# Shaping a minibinder against the HuxB POTRA domain

The starting design is an 80-residue minibinder that lays one strand and one helix against a POTRA domain of HuxB, the heme/hemopexin transporter protein of Haemophilus influenzae.

Target sequence: FPLKQVQILDRNNQEVVTDELAHILKNYVGKEVSLSDLSNLANEISEFYRHNNYLVAKAILPPQEIEQGTVKILLLKG

Starting design: MKILRVEALDIDGETHTYSASQVANYKDLMEHVIIGDPDTGESSNVKPLTIVAVDDNGDEFVFRFLSKDRKDFERLLDAQ

Residues belong to the binder unless marked as the target's. Strand 4 runs beside a target loop, where V62 and R64 form backbone hydrogen bonds with target Q64, and R64 also with target I66. Between them, F63 reaches target L35 and L38 on a neighbouring helix. The binder's helix 3 covers target F1, S34 and L35. Every structure and reported effect comes from a computed prediction rather than a measurement.

## 1. D72G and A79Q

Both replacements fall in helix 3, where D72 rests against target F1 and A79 against target S34. The mutant comes out far behind the starting design in the prediction, with no reliable placement on the target. Glycine may loosen the helix and glutamine may crowd the interface, but their effects cannot be separated.

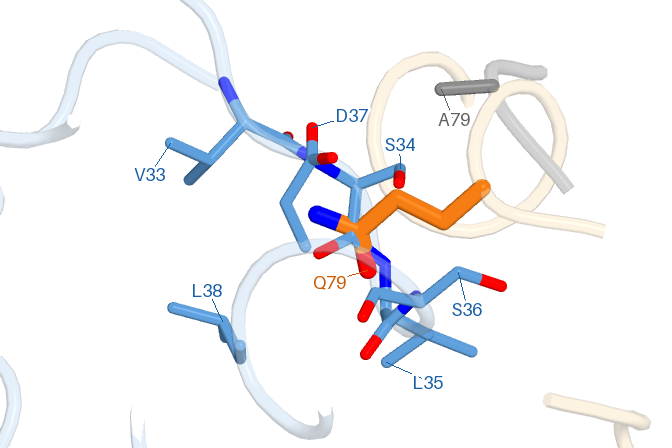
A79Q is overlaid on the earlier pose near target S34 and L35, with the old side chain gray, the new one orange and target residues blue. Throughout, dashed lines are the polar contacts of just the one model drawn; the description keeps to bonds found in a majority of the models.

## 2. D59N

In strand 4, D59 forms a salt bridge with target K58. Its neutral counterpart, asparagine, comes out ahead in the prediction and is carried forward. N59 only grazes target K58, while R75 gains contact with target P2 and L66 loses target E67. The salt bridge appears dispensable, although these small shifts do not clearly explain the gain.

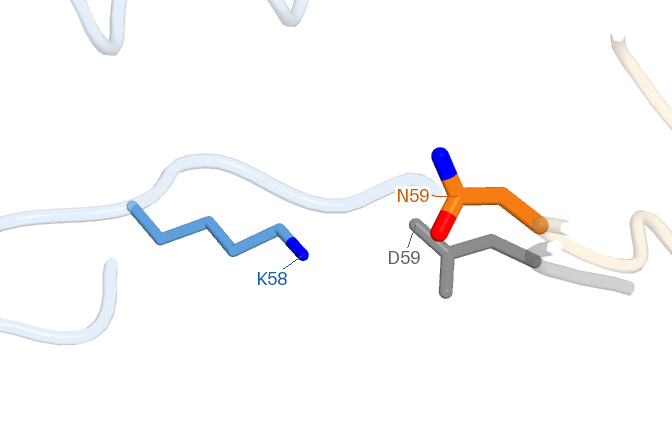
D59N is shown beside target K58.

## 3. D69K

The loop residue D69 touches target E67 and hydrogen bonds to the backbone of target Q68. Reversing its charge puts the mutant far behind the best design so far, and its predicted position becomes uncertain. Lysine might seem suited to a nearby glutamate, but it cannot accept a hydrogen bond as aspartate does, which may matter more.

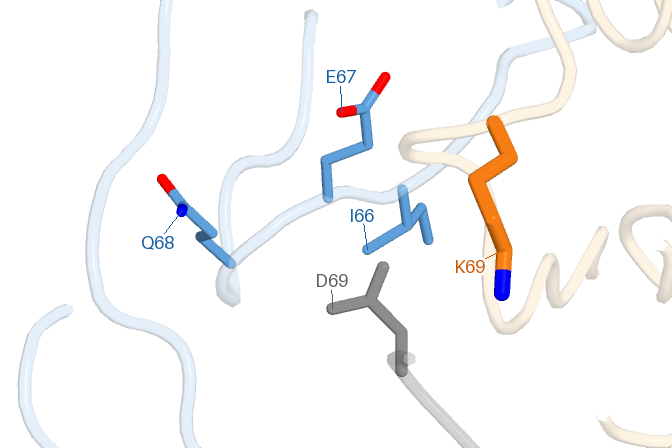
D69K is overlaid on the earlier pose beside target I66, E67 and Q68.

## 4. V62E

V62 in strand 4 lies against target P63 and pairs with the backbone of target Q64. With glutamate here, the design comes out far behind in the prediction and finds no dependable docking arrangement. Valine's branched side chain favors an extended backbone, so its loss may unsettle the strand in this particular sequence context.

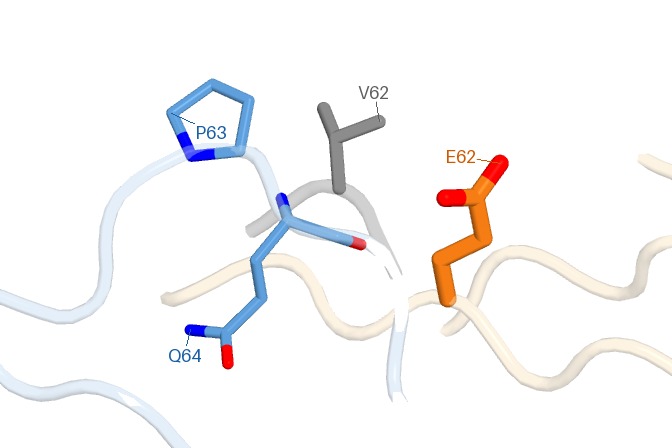
V62E is superimposed on the earlier pose next to target P63 and Q64.

## 5. M1N and F63I

At the chain's start, M1 touches target L35 and S36, while F63 in strand 4 nestles among target L35, L38, L61, Q64 and I66. The prediction places this mutant far behind, without a trustworthy complex. Isoleucine may underfill the largely hydrophobic pocket, and asparagine is a poor partner for leucine; either could be responsible.

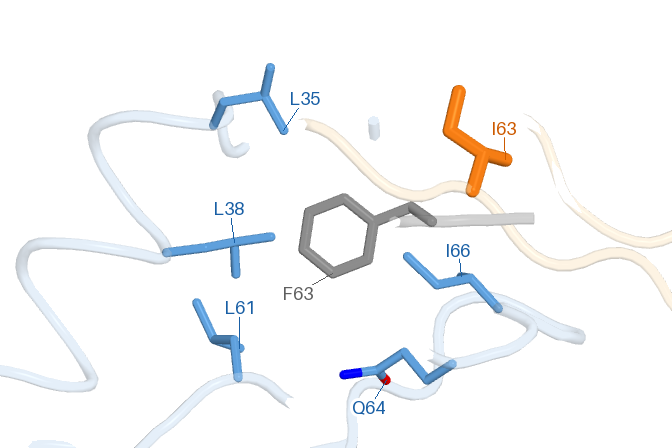
F63I is laid onto the earlier pose among target L35, L38, L61, Q64 and I66.

## 6. A79L

In the best design so far, A79 of helix 3 just brushes target S34. Leucine comes out far behind in the prediction, leaving the binder without a clear seat. Since leucine generally suits helices, the likelier problem is its bulk beside a small polar residue, a reading that also fits A79Q in mutant 1.

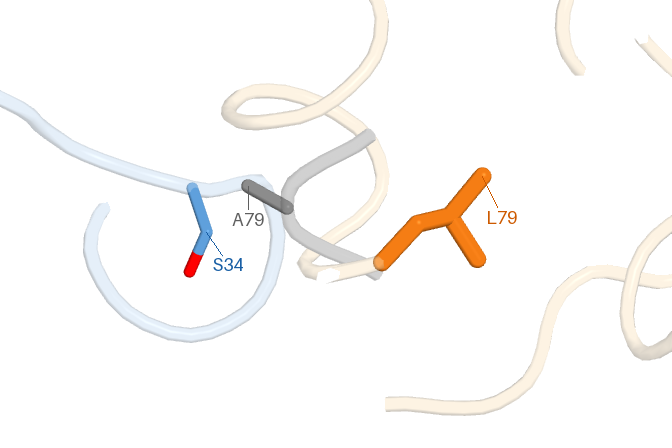
A79L is shown next to target S34.

## 7. F61M and V62E

These replacements are neighbours in strand 4, where F61 contacts target S39 and L61, and V62 contacts target P63. Together they come out ahead in the prediction, and both are kept. M61 still touches target L61, and E62 preserves both the contact with target P63 and the backbone bond to target Q64. Elsewhere, M1 loses target S36 and I3 loses target L35.

Only F61M distinguishes this design from mutant 4, so the effect of glutamate depends on its neighbour. Flexible methionine perhaps lets the strand settle in a way the rigid ring does not, though its effect without V62E is untested.

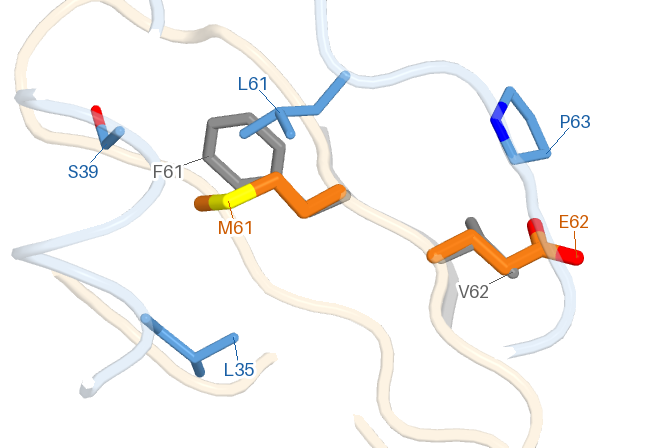
F61M and V62E appear with target L35, S39, L61 and P63.

## 8. L66N and D72Y

L66 in strand 4 leans on target E65, and D72 in helix 3 on target F1. This pair falls far behind in the prediction, which yields no convincing arrangement of the chains. Asparagine offers less nonpolar surface than leucine, and tyrosine may be too large to fit beside target F1. Neither explanation is tested alone.

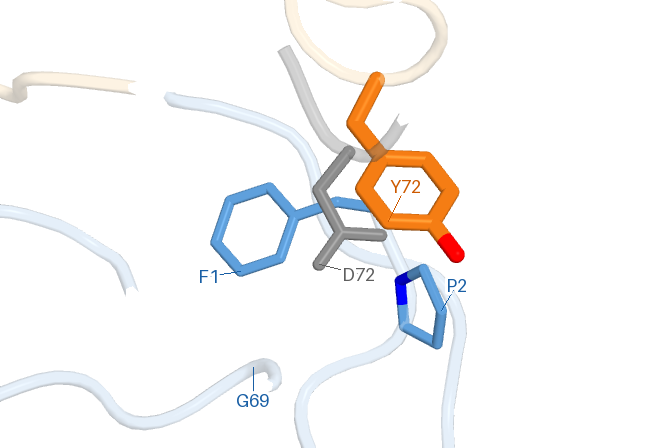
D72Y is shown with target F1, P2 and G69.

## 9. M61I

M61 in strand 4 meets target L61. Isoleucine comes out about level in the prediction, so methionine stays. I61 keeps the same contact, and N59 gains a hydrogen bond to target K58 without evident benefit. Position 61 seems to accept either medium-sized hydrophobic side chain, suggesting that size matters more than methionine's flexibility.

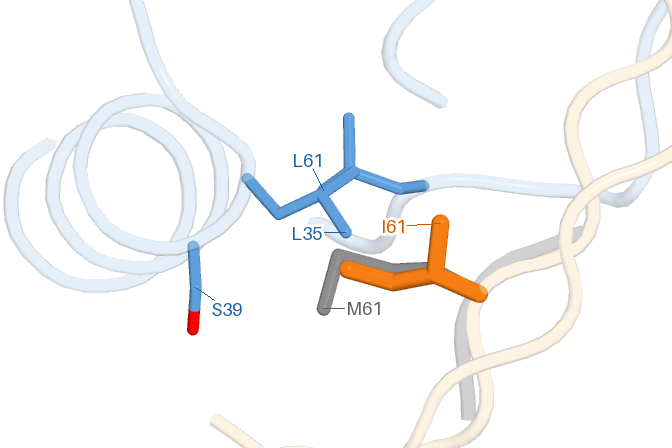
M61I appears near target L35, S39 and L61.

## 10. F63M, D69E and L76Y

F63 fills the pocket around target L38, D69 bonds to the backbone of target Q68, and L76 in helix 3 covers target F1, S34 and L35. Replacing all three leaves the mutant far behind in the prediction, with its placement unresolved. Losing the ring, lengthening the acid or enlarging the helix residue could each spoil a close fit.

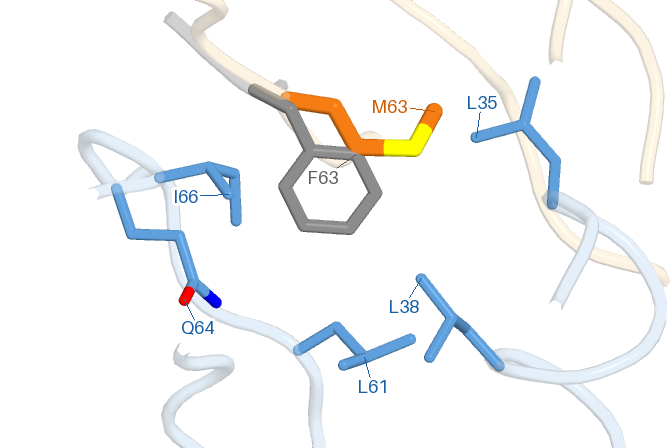
F63M is overlaid on the earlier pose among target L35, L38, L61, Q64 and I66.

## 11. L9V

L9 sits in strand 1 and has no lasting contact with the target. The shorter valine comes out far behind in the prediction. It makes no steady contact either, but K68 loses a salt bridge with target E67, and D69 stops touching that same residue. The effect is probably indirect, perhaps through altered packing within the binder.

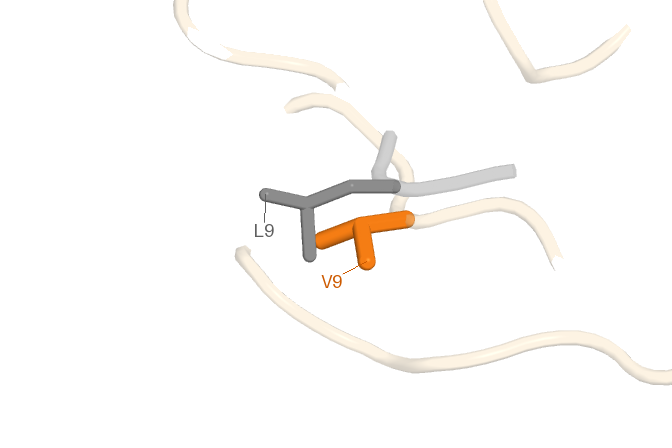
L9V is shown with no target residue close enough to draw.

## 12. L66E and R75E

L66 touches target E65, while R75 in helix 3 lies against target F1 and P2 and forms a salt bridge with target E32. In the prediction the double mutant lands far behind and cannot be positioned reliably. Each new glutamate would face a target glutamate, making charge repulsion plausible at either site.

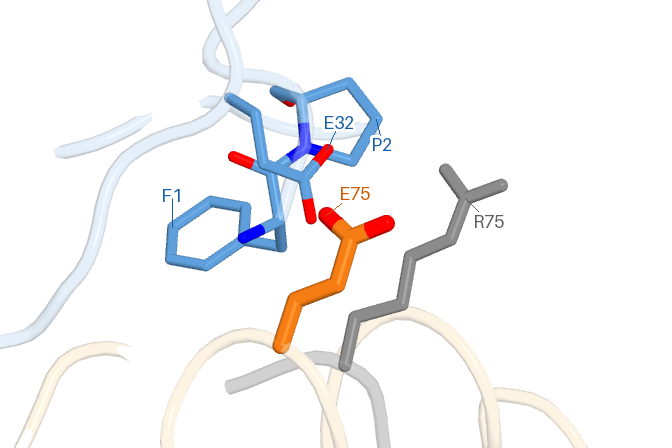
R75E is superimposed on the earlier pose near target F1, P2 and E32.

## 13. D69S and R75E

Here R75, the partner of target E32, changes along with D69, which contacts target E67 and Q68. This mutant also comes out far behind in the prediction, with no settled binding geometry. Sharing R75E with mutant 12 casts suspicion on the charge reversal, but serine may also be too short to replace aspartate's hydrogen bond.

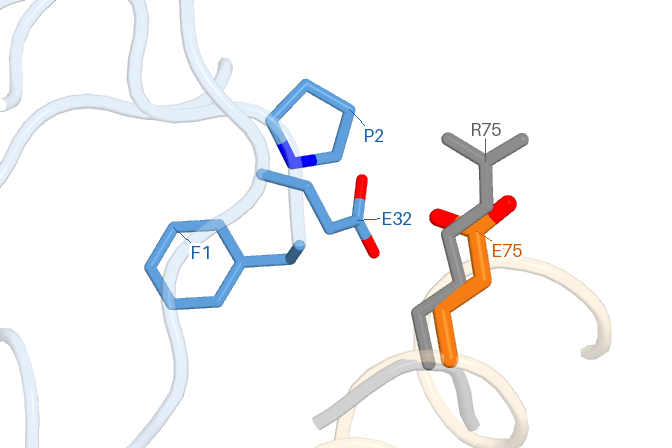
R75E from this mutant is laid onto the earlier pose beside target F1, P2 and E32.

## 14. P48R

P48 lies in strand 3 and makes no consistent contact with the target. Arginine comes out ahead in the prediction and joins the best design so far. R48 gains no steady partner and D69 loses its packing against target E67, so the contacts do not explain the result. Removing proline restores a backbone NH group and may make the strand more regular.

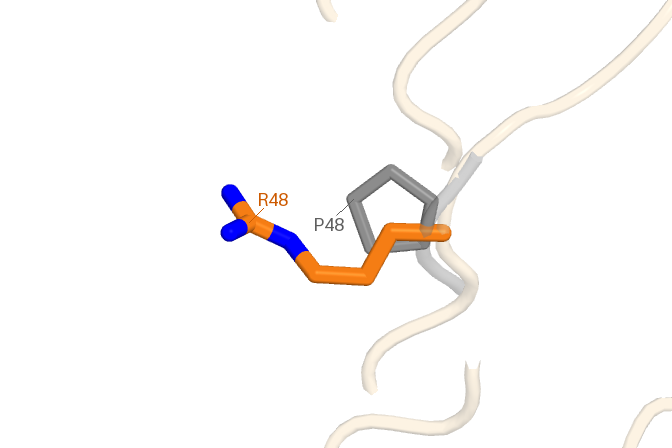
P48R is shown with no target residue within drawing range.

## 15. R64Y, F65W and D72G

In strand 4, R64 pairs with the backbone of target Q64 and I66 and lies against target Q64 and E65, while F65 touches target I66. D72 contacts target F1. The prediction puts the triple mutant far behind and gives it no credible position. Bulky rings may disturb the strand pairing, or glycine may weaken helix 3, as proposed for mutant 1.

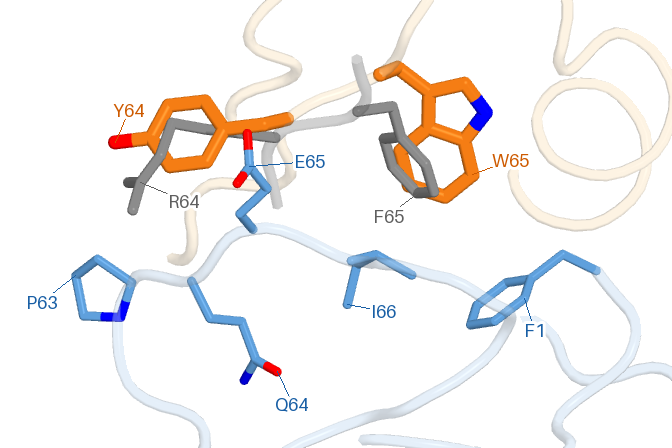
R64Y and F65W are overlaid on the earlier pose with target F1, P63, Q64, E65 and I66.

## 16. I51L, D72S and E74K

I51 in strand 3 scarcely reaches target L35. In helix 3, D72 touches target F1, and E74 has no steady target partner. The mutant comes out ahead in the prediction, and all three replacements are kept. L51 now packs against target L35, S72 retains target F1, and F65 gains contact with target F1, while K74 stays out of the interface. Closer hydrophobic packing is a plausible reason, but no single replacement can take the credit.

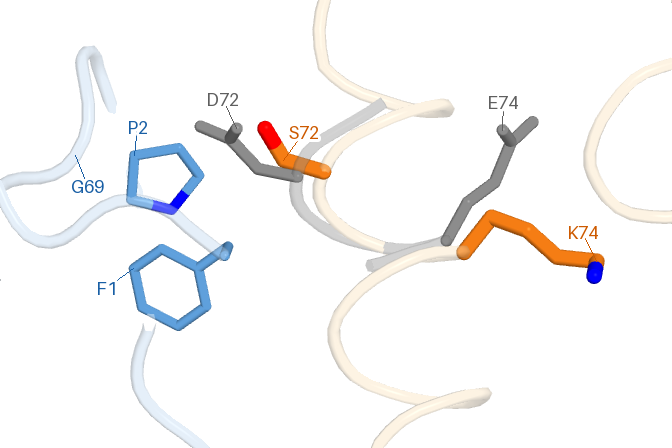
D72S and E74K appear with target F1, P2 and G69.

## The final design

Mutant 16 is the best design overall and comes out far ahead of the start in the prediction, with a confidently modelled interface. It carries P48R, I51L, D59N, F61M, V62E, D72S and E74K.

Final sequence: MKILRVEALDIDGETHTYSASQVANYKDLMEHVIIGDPDTGESSNVKRLTLVAVDDNGNEMEFRFLSKDRKSFKRLLDAQ

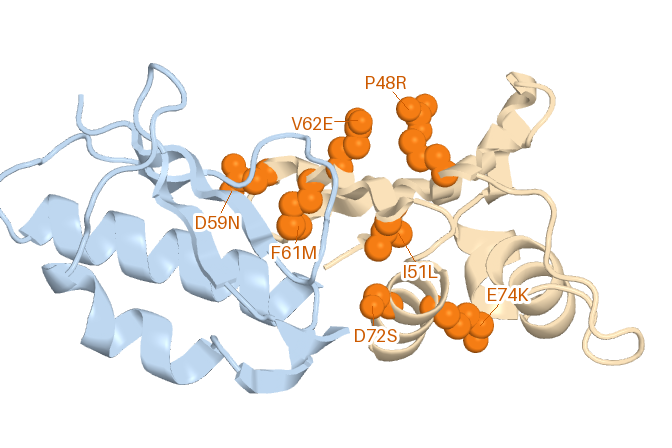
The whole final complex shows the target in pale blue and the binder in pale orange, with side chains that differ from the start as orange spheres.

## What this target wants from a binder

The predictions favor a strand whose positions 62 and 64 pair with the backbone of target Q64 and I66, supported by hydrophobic side chains. F63 fills the central pocket, F65 spans target F1 and I66, and M1, L51 and L76 gather around target L35. Methionine or isoleucine suits position 61, and glutamate at 62 is tolerated beside either, but not beside phenylalanine.

Around this core, the favored designs keep arginine at 75 opposite target E32, aspartate at 69, and small side chains at 72 and 79. Position 59 needs no charge. Away from the interface, they have leucine rather than valine at 9 and arginine rather than proline at 48.

The clearest things to avoid are lysine at 69 and bulk at 79. Acids at 66 and 75, glycine or tyrosine at 72, larger rings at 64 and 65, and loss of the ring at 63 also look unfavorable in the predictions, although each appears only alongside other replacements.